# Nanobody variants against ribosomal protein uL24

The target is large ribosomal subunit protein uL24 from Buchnera aphidicola subsp. Acyrthosiphon pisum.

Target sequence: MALKLRRNDSVVILTGKDKGKTGIIKNILSLNQVIVKGLNLIKKHQKPVPSQNKSGGIIEKEAPIHISNIAILNPESNKADRIGFRFEEGRKVRFFKSTGKTIQ

Starting nanobody (VHH), numbered sequentially along the chain: QVQLQESGGGLVQPGGSLRLSCAASGFTLSDGLSSWVRQAPGEGREWVSTILGSDGETYYADSVEGRFTIARDNVKNTLYLLMDSLKSDDTAVYYCARAAEEEGGEIKFYWGQGTQVTVSS

This is the structural model for those sequences.
């Protein structure tokens, strides 16, 4: 099965300390791991990297979230939804299963 | 054609170290993300580490953080996994993987053939 989620998708967190919060997928890390901007924050010791203007110390960084703990957010219902696939004009596109509308 | 070839696996004692290599051809590693995943006997594939193409930011599974280091050599177009403080639980076939965005935004993953790492006393 192809990965259903994409970078820049709006998602809602289904479990854990951030349950119910929404966010935008920042990065895809693997078939089942993503980074959601601003969510699942952890404290991490970071070494200084002056060439990248990084002073080091303790920072907050988004930790990976398993895709089983998130769902696509339907902007019309403002609720978790499921992703379907169909062809439009010869192209495979994603759609929100609850409304049938294409995910842009 | 896209090809990924892992090497550097072997038998090592607990507490030992190994460096895995993944030679890439047919594409440039820095154009996308690169990952290591592993599969122990009788188990599914487990994500180990990822390096992003654009800024080189790295991510690790909790089980390996602090012990493993992912690195990329853009001149040699080669991905590395430096493994320290190896444990018996690290025994697995290690695969190098690449993600590519296809037309329509779909993310497709490509895999190498794998290299065996065995941690045993």
């Amino acid at each position: 099965m192809a990965l259903k989620l994409r970078r820049n998708d709006s998602v809602v967190i289904l479990t854990g300390k951030d349950k119910g919060k929404t966010g935008i997928i920042k990065n895809i890390l693997s078939l089942n791991q993503v980074i959601v901007k601003g969510l699942n924050l952890i404290k991490k010791h970071q070494k200084p990297v002056p060439s990248q203007n990084k002073s080091g110390g303790i920072i907050e960084k988004e930790a990976p979230i398993h895709i089983s703990n998130i769902a696509i957010l339907n902007p019309e219902s403002n609720k978790a939804d499921r992703i379907g696939f169909r062809f439009e004009e010869g192209r495979k596109v994603r759609f929100f299963k609850s409304t049938g509308k294409t995910i842009q | 054609q896209v090809q990924l070839q892992e090497s550097g696996g072997g038998l090592v004692q607990p507490g030992g170290s190994l460096r895995l290599s993944c030679a890439a051809s047919g594409f440039t590693l820095s154009d996308g993300l690169s990952s290591w995943v592993r599969q122990a006997p009788g188990e599914g594939r487990e994500w180990v580490s990822t390096i992003l193409g654009s800024d080189g930011e790295t991510y690790y599974a909790d089980s390996v953080e602090g012990r493993f280091t992912i690195a990329r050599d853009n001149v040699k177009n080669t991905l590395y996994l430096l493994m320290d403080s190896l444990k018996s639980d690290d025994t697995a076939v290690y695969y190098c993987a690449r993600a590519a965005e296809e037309e329509g935004g779909e993310i497709k993953f490509y895999w190498g053939q794998g290299t065996q790492v065995t941690v045993s006393s």

All structures and outcomes here come from computation, and none reflects a measurement of binding.

## Round 1: Y59V and G104Y

What happens when the binder's CDR2 loses a tyrosine and its CDR3 gains one?

Result: The modelled interaction gets weaker, so the starting design remains the template, the best design so far. Binder Tyr59 lies against target Leu29, Ile35 and Lys61, whereas valine reaches only Pro64, and the neighboring binder Thr58 loses its backbone hydrogen bond to Lys61. New packing by binder Tyr104 on target Arg91 and Lys92, and by binder Ile107 on target Leu3, apparently cannot compensate.

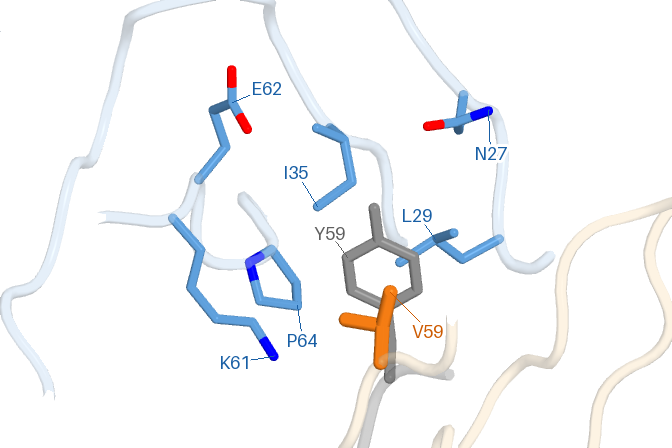
Y59V is shown with the old side chain gray, the new one orange and target residues, including Leu29, Ile35, Lys61 and Pro64, blue. In every panel, a dashed line is a polar contact in that particular model; a bond that most other predictions lack is treated as absent in the text.

## Round 2: L52Y and F109L

How does the binder fare with an aromatic ring added in CDR2 and another removed from CDR3?

Result: It is predicted to bind far more weakly. In the template, binder Leu52 rests on target Asn27, and binder Phe109 covers target Ser30 and Leu31. The variant cannot be placed reliably on the target, so crowding at 52 and lost packing at 109 are only possible explanations.

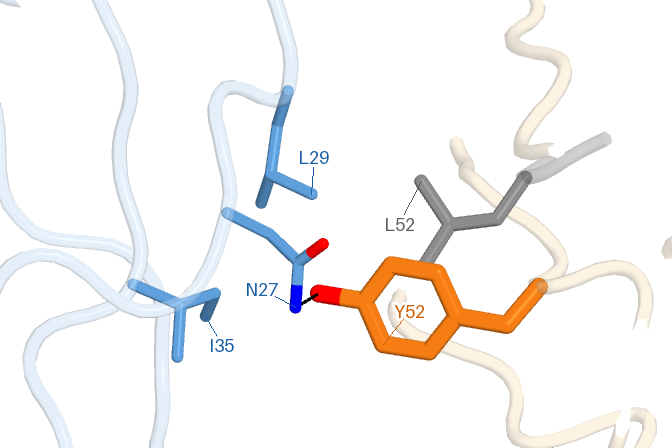
L52Y is shown with target Asn27, Leu29 and Ile35.

## Round 3: Y59V and F109Y

What follows when valine at binder position 59 is paired with tyrosine at 109?

Result: The calculation strongly disfavors the pair, and no dependable binding arrangement emerges. Valine removes the ring that spans target Leu29, Ile35 and Lys61, while tyrosine adds a hydroxyl to the ring beside target Ser30 and Leu31. Burying that polar group could be costly, but its effect is not isolated.

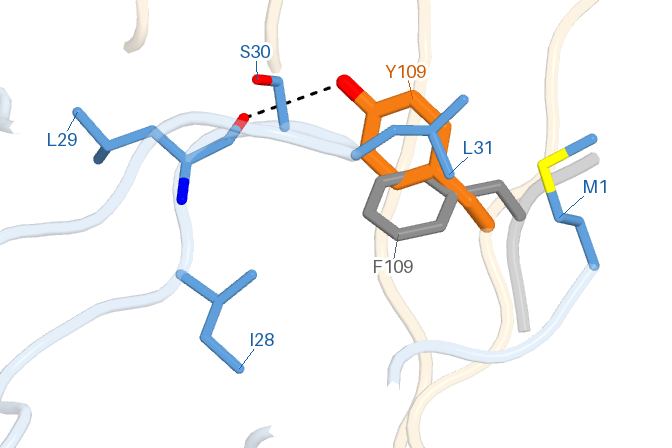
F109Y appears beside target Ile28, Leu29, Ser30 and Leu31.

## Round 4: S35R

What does arginine do in place of the binder's CDR1 serine?

Result: The modelled interaction becomes much weaker. Binder Ser35 hydrogen-bonds to the backbone of target Leu29, and with arginine there the complex has no trustworthy geometry. A long, charged side chain probably does not fit where a small hydroxyl approaches the target's main chain.

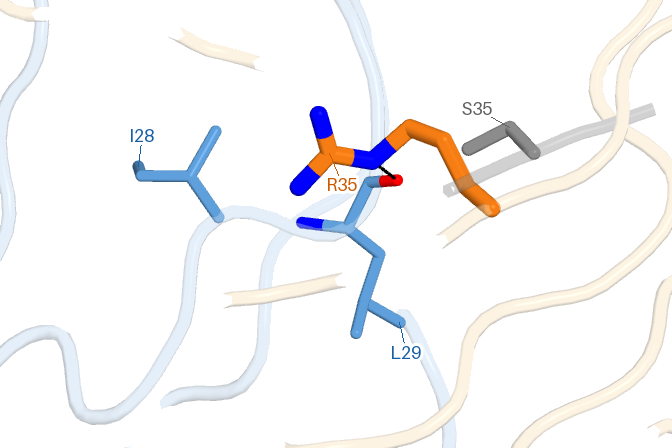
S35R is drawn with target Ile28 and Leu29.

## Round 5: L52I and G105R

How does the binder respond to isoleucine at CDR2 position 52 and arginine at CDR3 position 105?

Result: Predicted binding is about the same, and the template stays. Binder Ile52 meets target Asn27 as leucine does, and binder Arg105 keeps glycine's backbone hydrogen bond to target Arg6. Binder Glu57 adds packing against target Lys61, but both new residues seem mainly to repeat the work of the old ones.

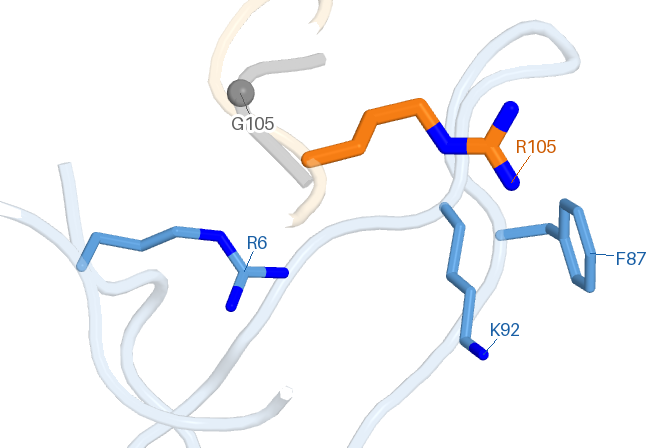
G105R is shown with target Arg6, Phe87 and Lys92.

## Round 6: E106D and F109L

What comes of two smaller side chains in the binder's CDR3?

Result: This variant is predicted to bind more weakly. Position 106 trades packing on target Ala2 for a salt bridge with target Arg6, and binder Glu57 again gains packing on target Lys61. Binder Leu109, however, touches only target Leu31, where phenylalanine also reaches Ser30. Losing the broad ring may cost more than the new charge pair returns.

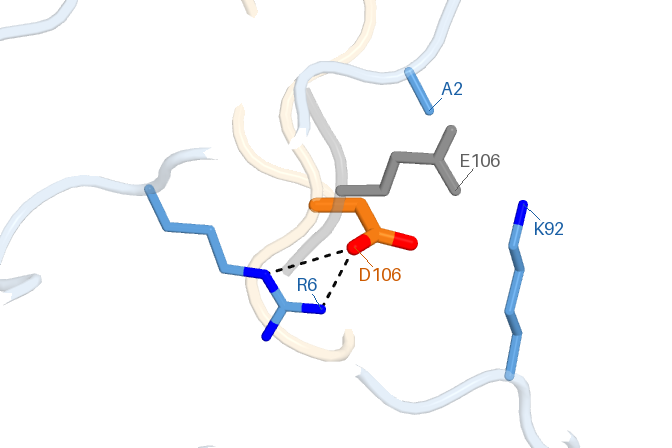
E106D appears with target Ala2, Arg6 and Lys92.

## Round 7: G105R

What does arginine at binder position 105 do by itself?

Result: The modelled interaction is essentially unchanged, and the change is not kept. The backbone hydrogen bond to target Arg6 fades to a glancing contact, while binder Leu33 settles against target Leu29. Together with round 5, this suggests that arginine is tolerated here but adds little.

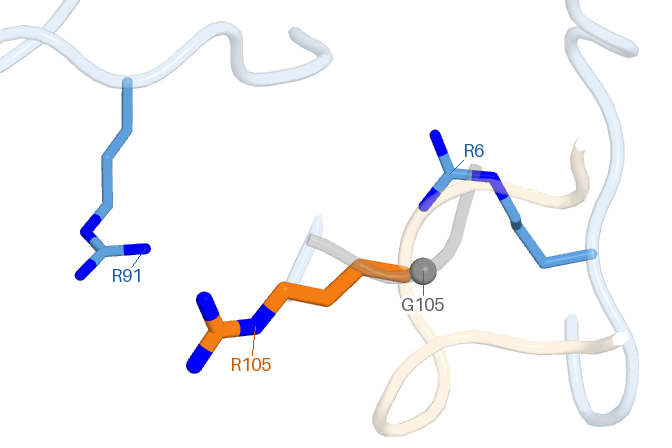
G105R is drawn with target Arg6 and Arg91.

## Round 8: S35D and Y59D

How do aspartates at binder positions 35 and 59 affect the prediction?

Result: They are heavily disfavored by the calculation, which finds no convincing placement for the binder. In the template, Ser35 bonds to the backbone of target Leu29, and Tyr59 covers target Leu29, Ile35 and Lys61. Carboxylates are costly to pull out of water and probably suit this largely nonpolar patch poorly, despite the nearby lysine.

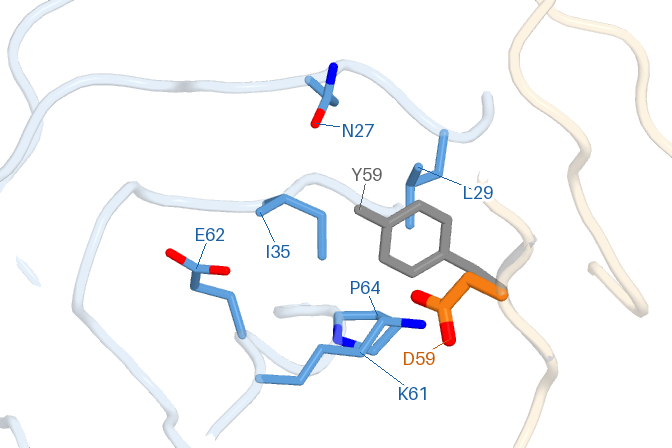
Y59D, with the variant laid onto the template's pose, is shown near target Leu29, Ile35, Lys61 and Pro64.

## Round 9: L33N and G104D

What happens with asparagine in the binder's CDR1 and aspartate in its CDR3?

Result: The modelled interaction gets stronger, and this variant becomes the template. Binder Leu33 only grazes target Ile28 and Leu29, whereas Asn33 hydrogen-bonds to the Ile28 backbone. Binder Asp104 turns a marginal contact with target Arg6 into a backbone hydrogen bond, and binder Tyr59 extends its packing to target Pro64. Replacing loose contacts with defined polar ones plausibly helps, although neither change can be credited alone.

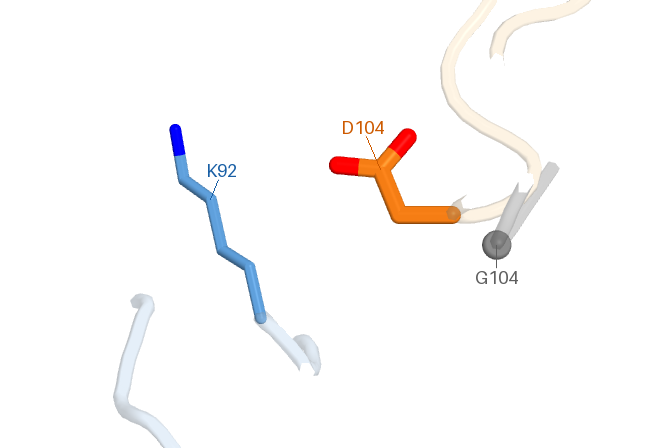
G104D is shown with target Lys92.

## Round 10: G105Y and K108I

What is the effect of adding a tyrosine and an isoleucine to the binder's CDR3?

Result: Weaker binding is predicted, so neither is carried forward. Binder Gly105 hardly meets target Arg6 in this template, while Tyr105 packs against it and forms a backbone hydrogen bond. Binder Ile107 also gains contact with Arg6. At 108, lysine has no lasting partner and isoleucine merely brushes target Met1 and Ala2. These added contacts do not explain the decline.

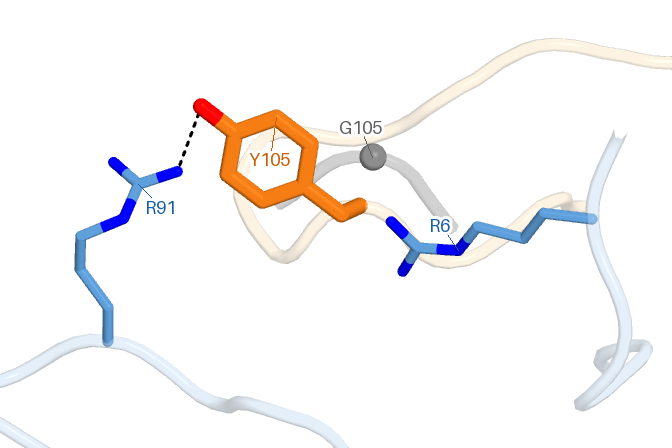
G105Y appears with target Arg6 and Arg91.

## Round 11: T50V and T58V

How does the binder fare when two CDR2 threonines become similarly shaped valines?

Result: The modelled interaction weakens sharply, leaving no reliable picture of the complex. Binder Thr50 both packs against target Leu29 and hydrogen-bonds to its backbone, and valine lacks the hydroxyl for such a bond. Binder Thr58 bonds to target Lys61 through its backbone, which valine retains. Position 50 is therefore the likelier cause, though the changes are not tested separately.

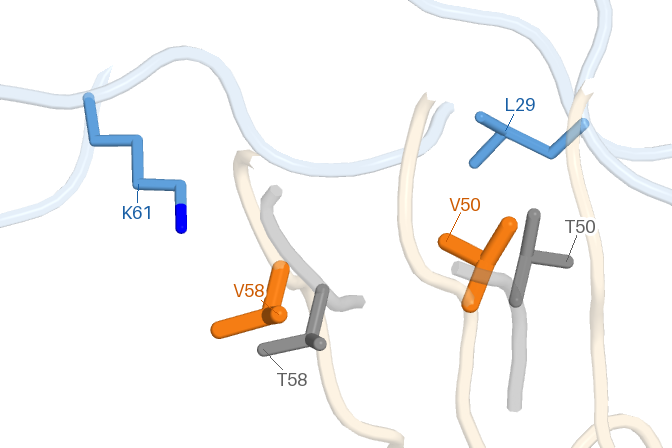
T58V and T50V are drawn with target Leu29 and Lys61.

## Round 12: A100D and E102L

What follows when the binder's CDR3 gains an acid at 100 and loses one at 102?

Result: The variant is predicted to bind more tightly and takes over as the template. Neither position holds a consistent contact with the target before or after, so contacts do not account for the gain. An indirect effect on loop shape is one possibility.

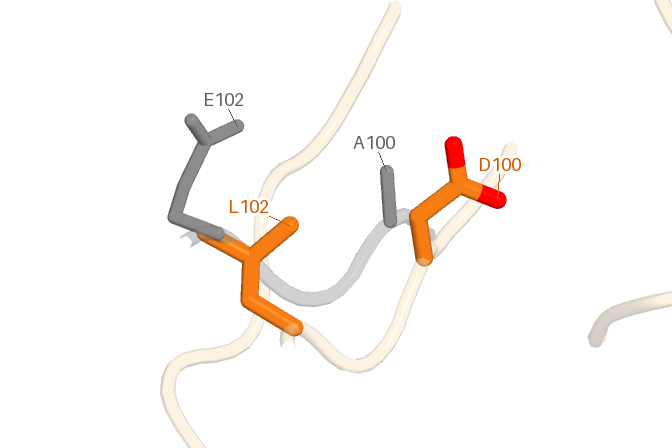
A100D and E102L are shown with no target residue close enough to draw.

## Round 13: Y59Q and G105Q

What do glutamines at binder positions 59 and 105 do?

Result: Predicted binding is far weaker, and the variant's position on the target is uncertain. Binder Tyr59 spans target Leu29, Ile35, Lys61 and Pro64, while binder Gly105 only skims target Arg6. A flexible amide probably cannot replace the ring's broad surface. Every variant lacking Tyr59 fares worse, although each carries a second change.

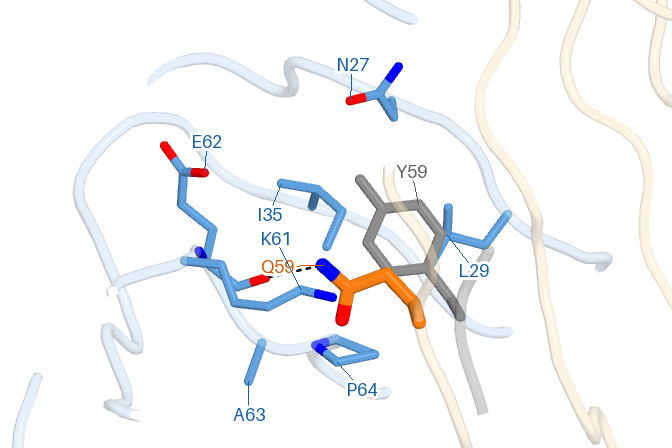
Y59Q appears among target residues including Leu29, Ile35, Lys61 and Pro64.

## Round 14: D104E and F109L

How does a longer acid at binder position 104 combine with leucine at 109?

Result: The combination is strongly disfavored by the calculation. Binder Glu104 keeps the backbone hydrogen bond to target Arg6 and adds packing and a salt bridge with target Arg91. Yet where binder Phe109 touches target Leu3, Ser30 and Leu31, leucine retains only Leu31, and binder Trp111 loses its own contact with Leu31. As in round 6, a new salt bridge seems unable to offset lost aromatic packing.

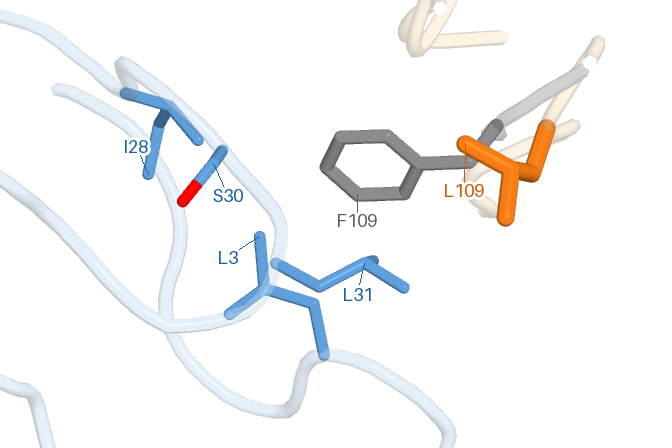
F109L is shown with target Leu3, Ile28, Ser30 and Leu31.

## Round 15: G53S and L102E

What happens when the binder takes serine at CDR2 position 53 and returns to glutamate at 102?

Result: The calculation shows no real preference, and the template is retained. Neither position engages the target steadily in either form. This hints that Asp100 matters more than Leu102 in round 12, but the accompanying serine prevents a clean conclusion.

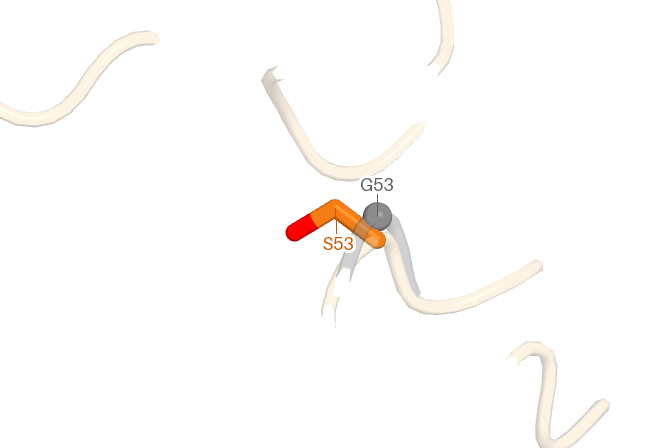
G53S is shown with no target residue near enough to include.

## Round 16: E57Q

What is the effect of removing the negative charge at position 57 in the binder's CDR2?

Result: The modelled interaction holds roughly level, and the template keeps Glu57. Its salt bridge with target Lys61 gives way to packing between glutamine and the same lysine. The charge pair appears dispensable, perhaps because water competes for both partners.

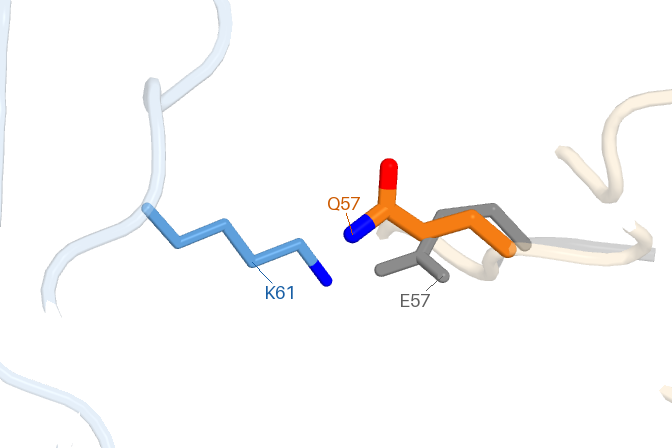
E57Q is drawn beside target Lys61.

## Round 17: A99I

How does the binder respond when an alanine in CDR3 grows to isoleucine?

Result: The change is favored by the calculation and joins the template. Binder Ala99 makes no sustained contact, whereas Ile99 reaches target Leu29. Binder Glu101 also gains packing on target Arg7, while binder Ser35 loses its hydrogen bond to the Leu29 backbone. Fuller nonpolar cover of that leucine plausibly outweighs the lost bond.

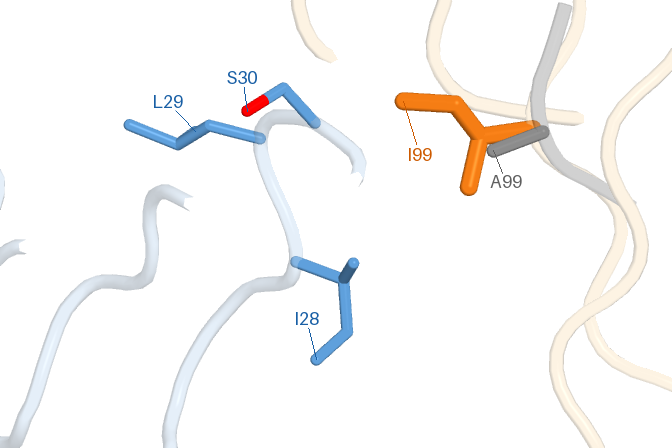
A99I appears with target Ile28, Leu29 and Ser30.

## The final design

The best design overall comes from round 17. It carries L33N, A99I, A100D, E102L and G104D, has a confidently modelled interface, and is predicted to bind far more tightly than the start.

Final sequence: QVQLQESGGGLVQPGGSLRLSCAASGFTLSDGNSSWVRQAPGEGREWVSTILGSDGETYYADSVEGRFTIARDNVKNTLYLLMDSLKSDDTAVYYCARIDELEDGEIKFYWGQGTQVTVSS

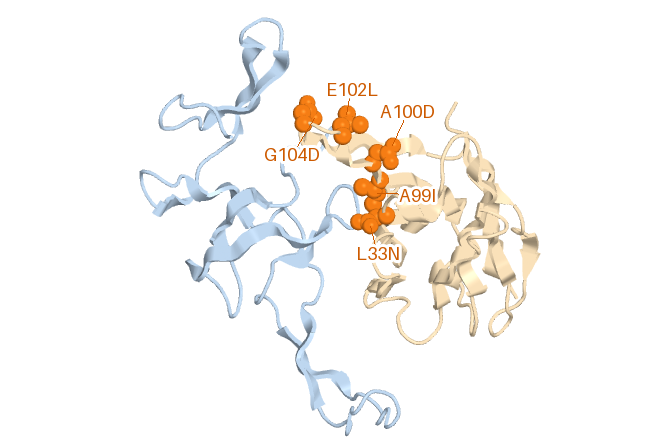
The whole final complex is shown with the target pale blue, the binder pale orange and the side chains that differ from the start as orange spheres.

## What this target wants from a binder

The predictions favor nonpolar and aromatic cover around target Leu29 and Leu31. Binder Trp47, Tyr59 and Ile99 surround Leu29, binder Phe109 and Trp111 meet Leu31, and binder Ile107 lies against target Leu3 and Ile28. At binder position 52, either leucine or isoleucine serves against target Asn27.

They also favor compact polar residues that form hydrogen bonds involving the main chain. Binder Asn33 and Thr50 bond to the backbone of target Ile28 and Leu29, respectively, and binder Asp104 makes a backbone hydrogen bond to target Arg6. Serine is preferred at binder position 35, probably for being small and uncharged, since the best design does without its hydrogen bond.

Charge pairs appear secondary. Binder Glu57 and Glu101 form salt bridges with target Lys61 and Arg7, respectively, but glutamine does about as well at 57. The calculation disfavors arginine at 35 and every tested pair that replaces Thr50, Tyr59 or Phe109, so the predictions favor preserving those residues over trading them for new contacts elsewhere.